A minibinder for a bacterial DUF1330 domain-containing protein

The target was a bacterial DUF1330 domain-containing protein: MTSYLIGHITVKNDKLWQEYLTGVQESLIPFKSKIILRGPLVSVLTGKHEHNLVVVIEFHDQATLDNWYTSTKYQSLIPIRDKAADLVLMTY

The starting binder was: SKEEELKEKIESLESMIANMKYDLEEVKGDPEFQKEDPEVQARIIKRMEEAIEEAEREVAEAKAQQ

All structures and changes in binding were computed by a model that assessed predicted interfaces; none was measured.

The first candidate changed binder Asp23 to Asn and Arg47 to Ser. Asp23 had hydrogen-bonded to target Gln25 and formed a salt bridge with target Arg38, while Arg47 grazed target Thr22 and Glu26. The candidate scored far below the starting design. It could not be placed reliably on the target, and losing the charge opposite Arg38 was one possible cause.

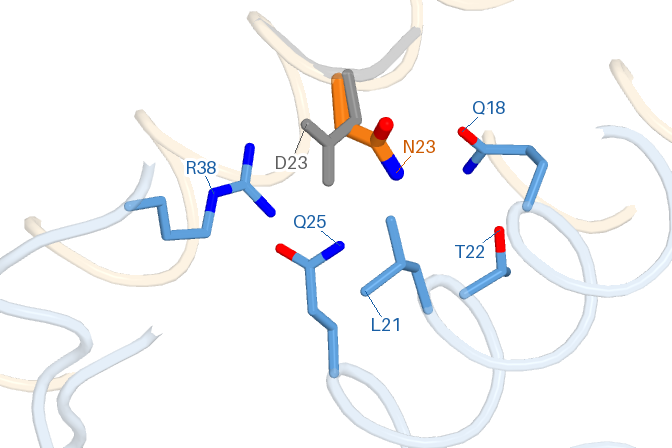
Asp23 to Asn is overlaid on the earlier pose near target Gln25 and Arg38, with the old side chain gray, the new one orange and target residues blue. The close-ups each come from a single predicted structure, whose polar contacts are dashed; only those that persist from model to model count as bonds in the text.

Binder Ala51, which lay in the third helix against target Glu26, was changed to Val. This candidate was predicted to bind much more tightly and became the current lead. Valine reached target Thr22 and Gln25 as well as Glu26. Its branched side chain probably filled space along the target helix, outweighing the loss of binder Asp23's hydrogen bond to Gln25.

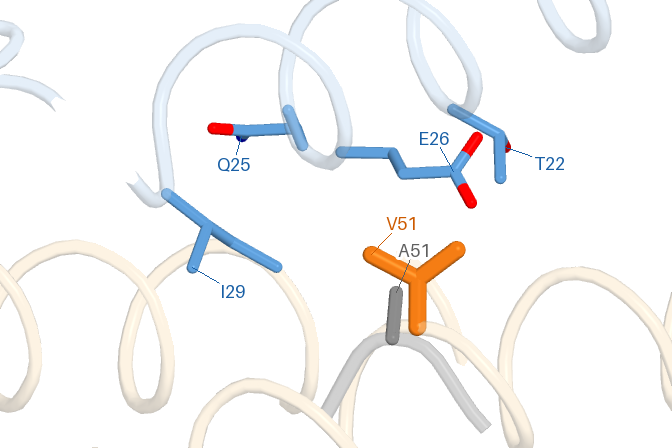
Ala51 to Val is shown with target Thr22, Gln25 and Glu26.

The next candidate combined Glu8 to Phe with Val51 to Ile. Glu8 had paired with target Lys32 and hydrogen-bonded to target His60; Val51 had touched target Thr22, Gln25 and Glu26. The result was far inferior by the score. Phenylalanine kept packing but lost the polar bonds, and isoleucine touched only Glu26, so either could have been responsible.

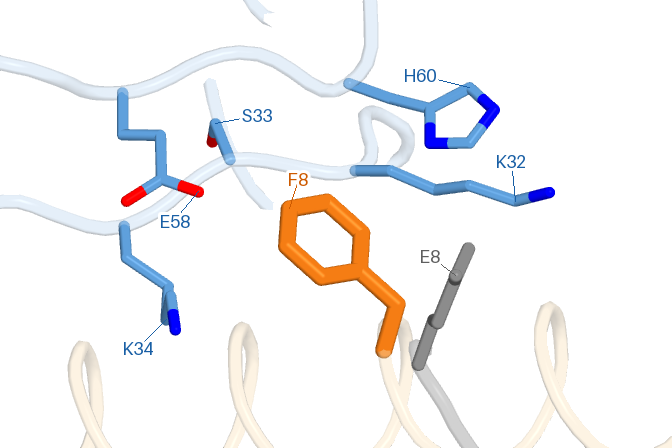
Glu8 to Phe is shown with target Lys32, Lys34 and His60.

Ile44 to Val and Val51 to Arg altered the binder's contacts with target Lys15 and the patch around target Glu26, respectively. A much weaker binder was expected. No dependable pose emerged, although long, charged arginine may have fitted poorly where compact valine had sat.

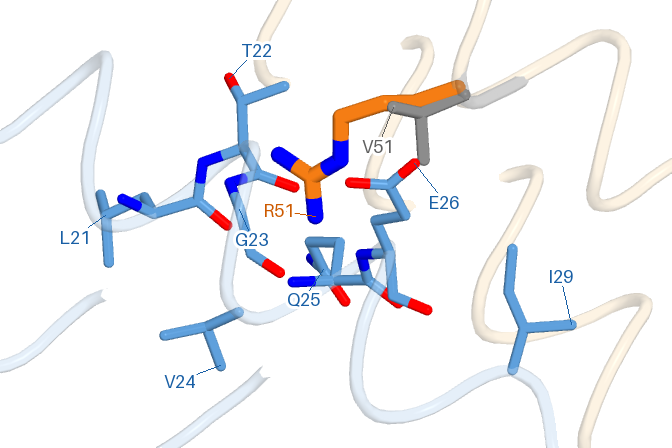
Val51 to Arg is overlaid on the earlier pose near target Thr22, Gln25 and Glu26.

Binder Met20, resting against target Gln25, was changed to Tyr. The candidate scored below the current lead. Tyrosine added a hydrogen bond to the Gln25 backbone, but binder Met16 lost contact with that residue, as did binder Val27 with target Gln18. The rigid ring may have disturbed neighboring packing.

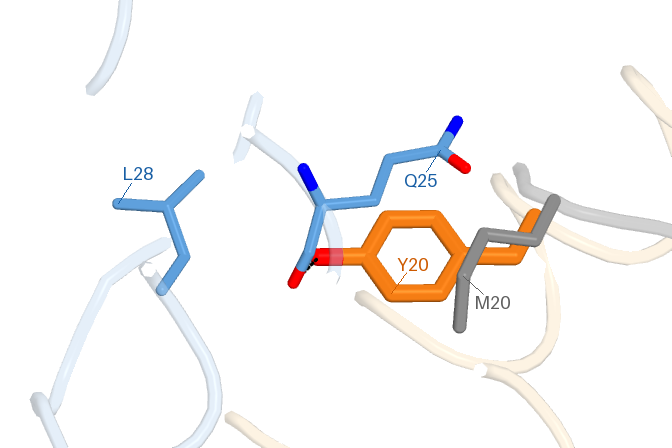
Met20 to Tyr is shown with target Gln25 and Leu28.

Met20 to Ser and Met48 to His replaced two binder methionines, the first touching target Gln25 and the second target Gln18 and Thr22. Together they were expected to reduce affinity greatly. Serine hardly reached Gln25, and histidine traded packing for a hydrogen bond to Thr22, apparently poor compensation for the lost nonpolar contact.

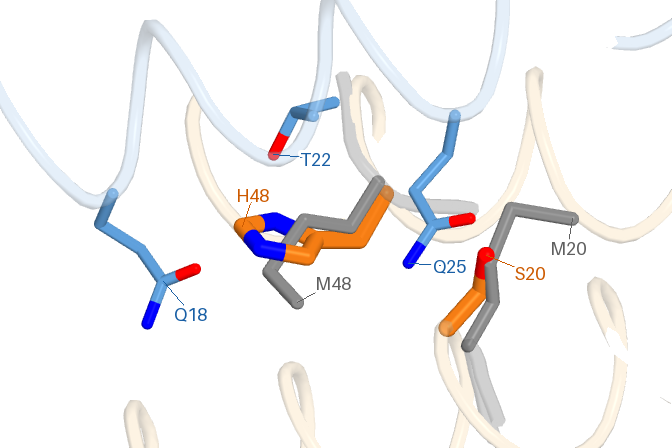
Met20 to Ser and Met48 to His are shown with target Gln18, Thr22 and Gln25.

Binder Ile44, which leaned on target Lys15, was changed to Glu. This candidate was predicted to bind more weakly. The new carboxylate lay near target Glu19, suggesting that a packing contact had been exchanged for repulsion between like charges.

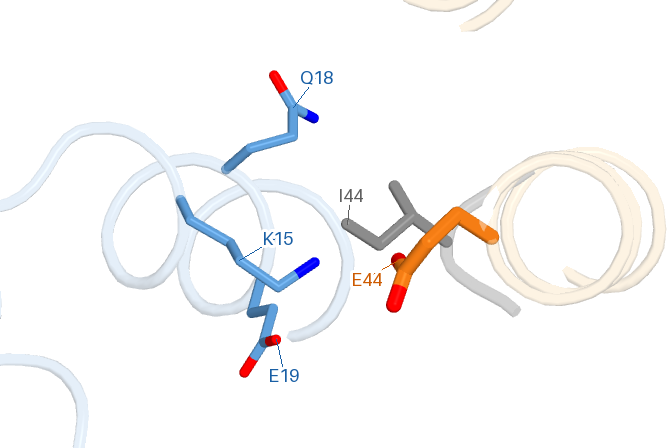
Ile44 to Glu is shown with target Lys15, Gln18 and Glu19.

Asp23 to Ile came with Ala60 to Glu. Binder Asp23 had paired with target Arg38, whereas Ala60 had no lasting contact. The candidate scored far below the current lead. Isoleucine touched Arg38 but could not complement its charge, and Glu60 stayed off the target. The lost salt bridge was the likelier cause, even though binder Glu26 formed another with Arg38.

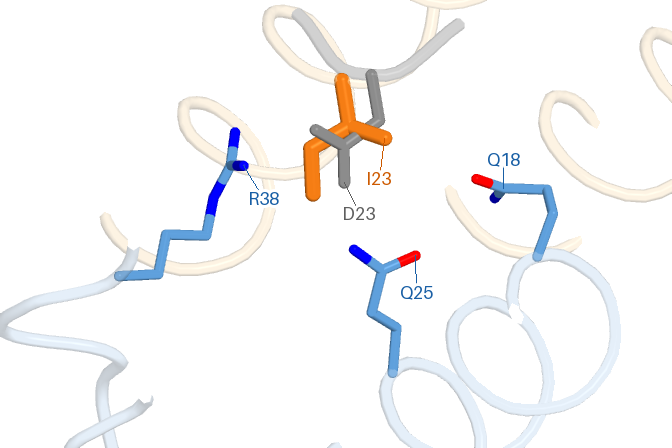
Asp23 to Ile is shown with target Gln18, Gln25 and Arg38.

Binder Leu13, in nonpolar contact with target Ile29, was changed to Met. This substitution alone was expected to reduce affinity sharply. The modelled complex was too uncertain for contacts to explain why.

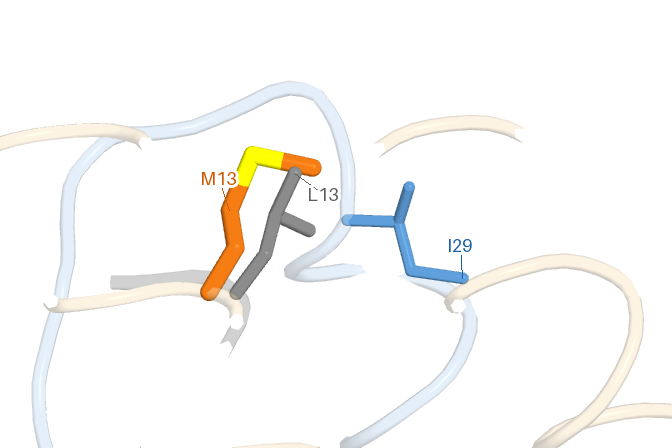
Leu13 to Met is overlaid on the earlier pose beside target Ile29.

Val51 to Asp altered the binder side chain facing target Thr22, Gln25 and Glu26. The candidate was far inferior by the score. Its placement was unresolved, but a carboxylate there would plausibly be costly to strip of water and be repelled by Glu26.

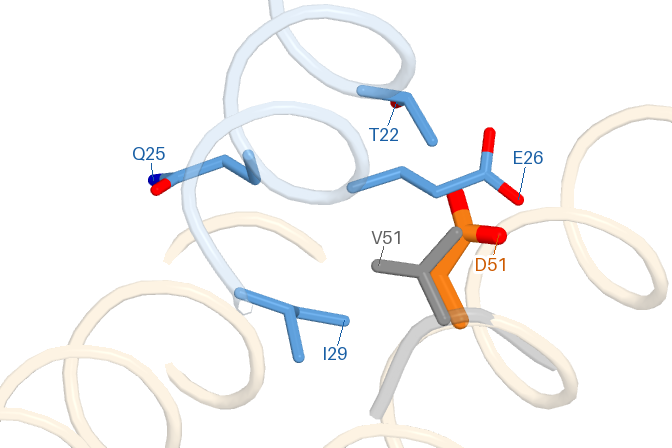
Val51 to Asp is overlaid on the earlier pose near target Thr22, Gln25 and Glu26.

Ser15 to Asp was paired with Met16 to Leu in the binder's first helix. Ser15 had touched target Lys34, and Met16 target Gln25, Leu28 and Ile29. Expected to be a stronger binder, this candidate became the current lead. Aspartate added a hydrogen bond to the backbone of target Ile35, while leucine kept methionine's partners. Binder Asn19 also gained contacts with target Ile35 and Arg38, suggesting a better-seated helix.

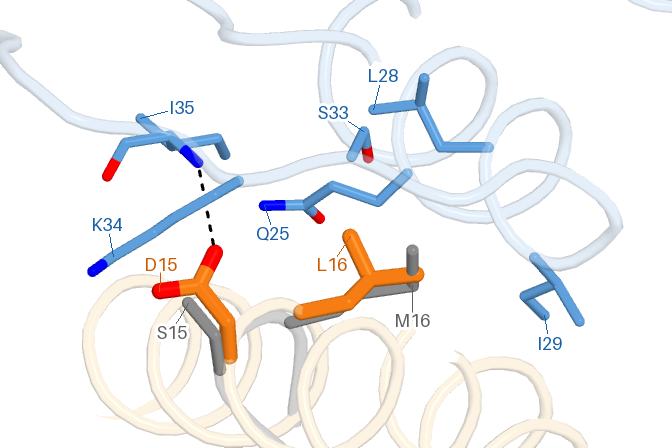
Ser15 to Asp and Met16 to Leu are shown with target Leu28, Ile29, Lys34 and Ile35.

Binder Val27, which met target Gln18, was changed to Ala. The candidate was predicted to bind more weakly. Alanine made no persistent contact, presumably because a single methyl group could not span the gap.

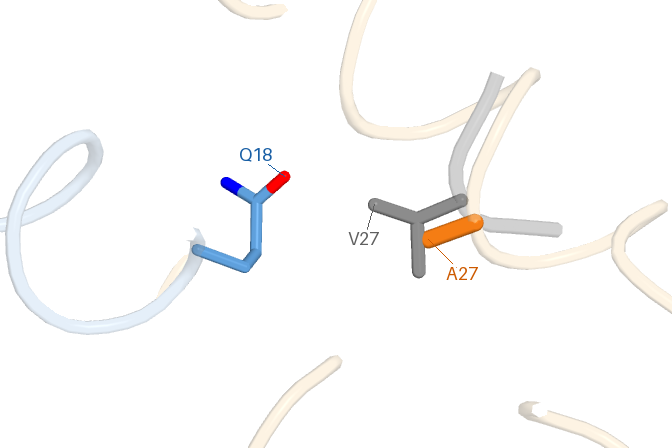
Val27 to Ala is shown with target Gln18.

Lys9 to Tyr accompanied Val59 to Leu. Binder Lys9 had only brushed target Lys32, and Val59 had no regular target partner. The pair scored above the current lead, and both were carried forward. Tyrosine lay against Lys32 and hydrogen-bonded to the backbone of target Ile29, while Leu59 remained off the interface. Tyrosine seemed the likelier contributor, but neither was tested alone.

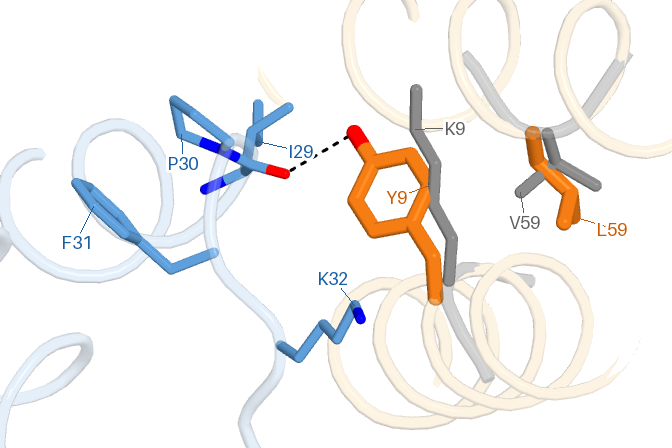
Lys9 to Tyr and Val59 to Leu are shown with target Ile29 and Lys32.

Leu16 to Met was combined with Asn19 to Pro. Leu16 had contacted target Gln25, Leu28 and Ile29; Asn19 had touched target Ile35 and hydrogen-bonded to target Arg38. The candidate was inferior by the score. Methionine lost Gln25, and proline held neither of asparagine's partners. Lacking a backbone amide hydrogen, proline may also have strained the helix.

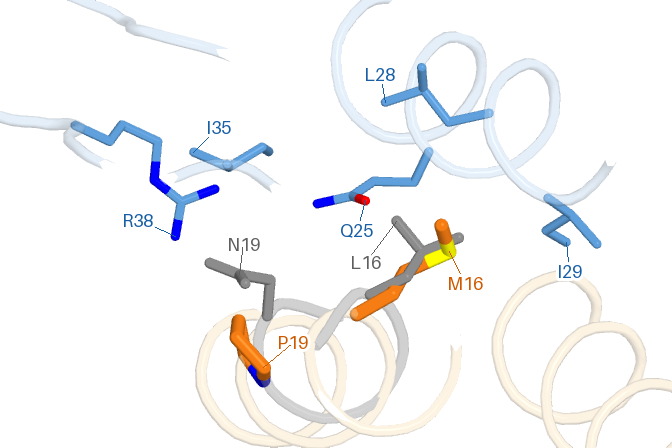
Leu16 to Met and Asn19 to Pro are shown with target Gln25, Leu28, Ile35 and Arg38.

Glu11 to Lys and Tyr22 to Phe followed. Binder Glu11 had formed a salt bridge with target Lys34, and Tyr22 had skimmed target Arg38. Predicted binding was essentially unchanged, and the current lead stayed. Phenylalanine remained marginal and the salt bridge disappeared, suggesting that this ion pair contributed little.

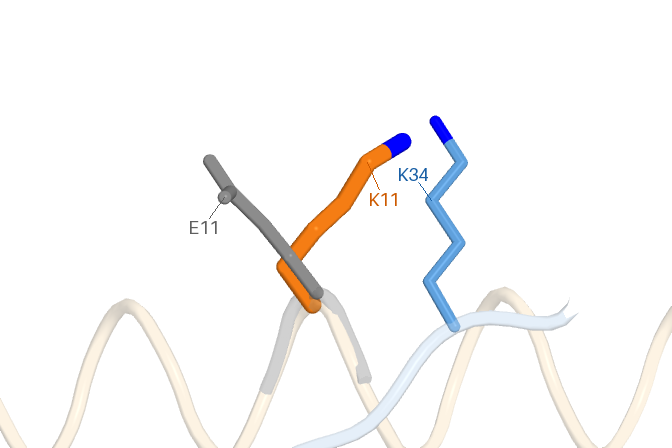
Glu11 to Lys is shown with target Lys34.

Asp23 to Ser and Glu36 to Asn replaced two binder acids, one bonded to target Gln25 and Arg38, the other reaching from a loop to target Lys15. The candidate was expected to be a far weaker binder. No reliable arrangement was found, perhaps because neither salt bridge could form.

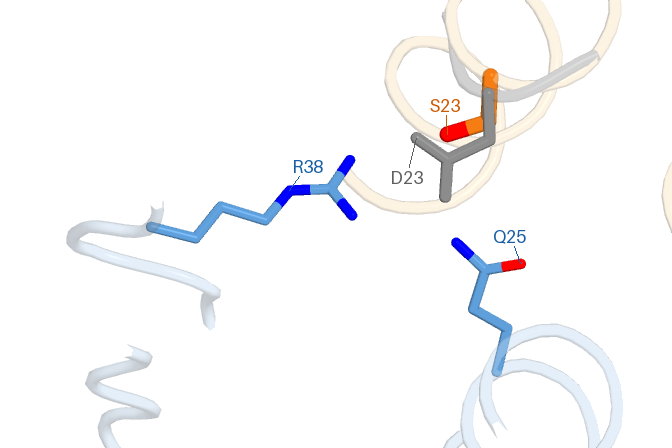
Asp23 to Ser is overlaid on the earlier pose near target Gln25 and Arg38.

Leu16 to Met and Val51 to Ala restored two starting residues. Leu16 had met target Gln25, Leu28 and Ile29, and Val51 by then only target Glu26. The candidate scored far below the current lead. Both positions kept their partners, so their contacts did not explain the drop, but binder Ser12 lost hydrogen bonds to the backbone of target Phe31 and Ser33, possibly through a shift in seating.

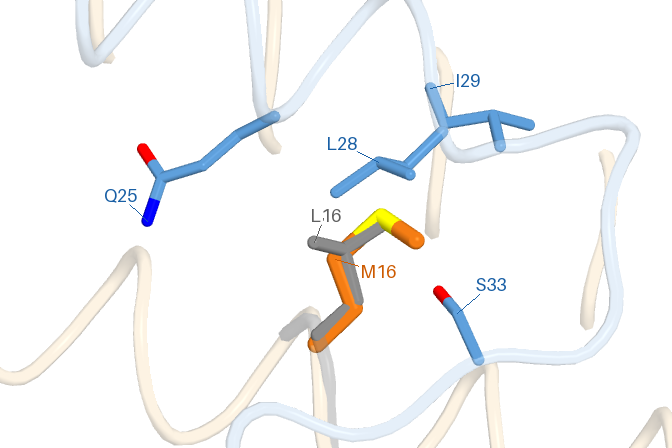
Leu16 to Met is shown with target Gln25, Leu28, Ile29 and Ser33.

Binder Asn19, the partner of target Ile35 and Arg38, was changed to Val. The candidate scored about level with the current lead and was not kept. Valine made only glancing contacts, so asparagine's hydrogen bond appeared dispensable, or was offset by new contacts elsewhere.

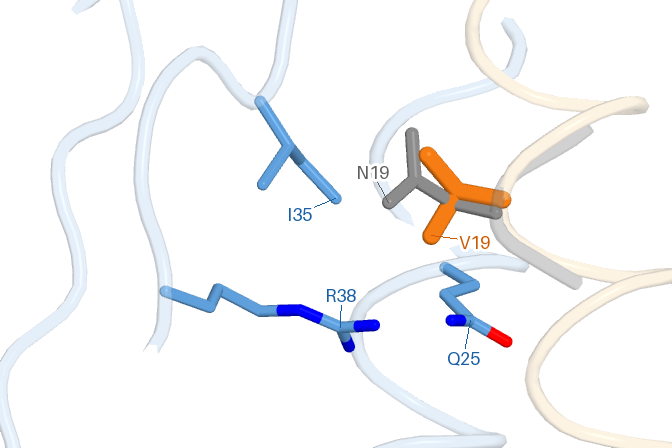
Asn19 to Val is shown with target Gln25, Ile35 and Arg38.

Binder Asp15, which touched target Lys34 and bonded to the backbone of target Ile35, was returned to Ser. Expected affinity was about the same, and Asp15 stayed. Serine scarcely reached either residue, which suggested that Leu16 had supplied most of the gain when positions 15 and 16 changed together.

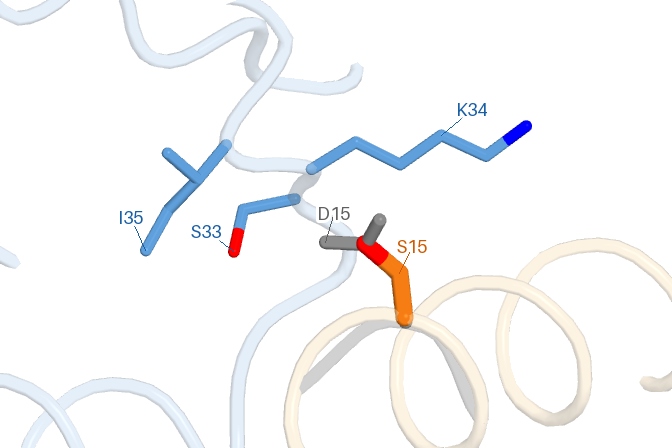
Asp15 to Ser is shown with target Ser33, Lys34 and Ile35.

The best design overall carried Lys9 to Tyr, Ser15 to Asp, Met16 to Leu, Ala51 to Val and Val59 to Leu, and was predicted to bind far more tightly than the start. Its sequence was: SKEEELKEYIESLEDLIANMKYDLEEVKGDPEFQKEDPEVQARIIKRMEEVIEEAERELAEAKAQQ

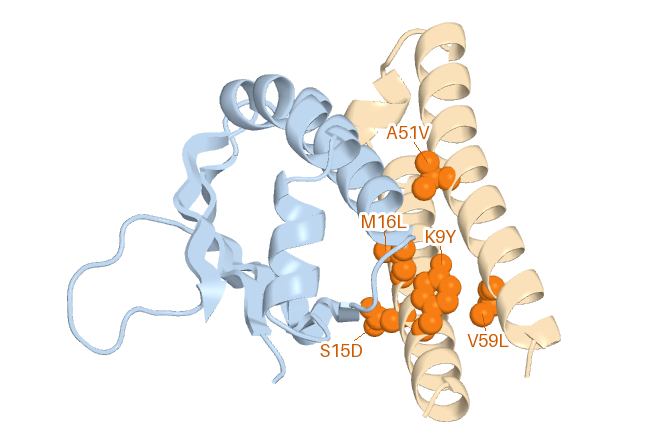
The final complex is shown with the target pale blue, the binder pale orange and the substituted side chains as orange spheres.

The predictions favored closely fitted nonpolar side chains facing the target's helical surface from Gln18 to Ile29: binder Leu13, Leu16, Met20, Val27 and, most clearly, Val51. Around these they favored binder Asp23 opposite target Arg38 and probably binder Tyr9 against target Lys32, although neither position was varied alone. Binder Ser12, never substituted, bonded to the target backbone, while binder positions 11, 15, 19 and 22 tolerated some change.

Among single substitutions in the binder, the predictions disfavored acids at 44 or 51, near the target's glutamates, as well as methionine at 13, tyrosine at 20 and alanine at 27. Paired substitutions also argued, less directly, against an uncharged residue at 23, proline at 19 and side chains larger than valine at 51.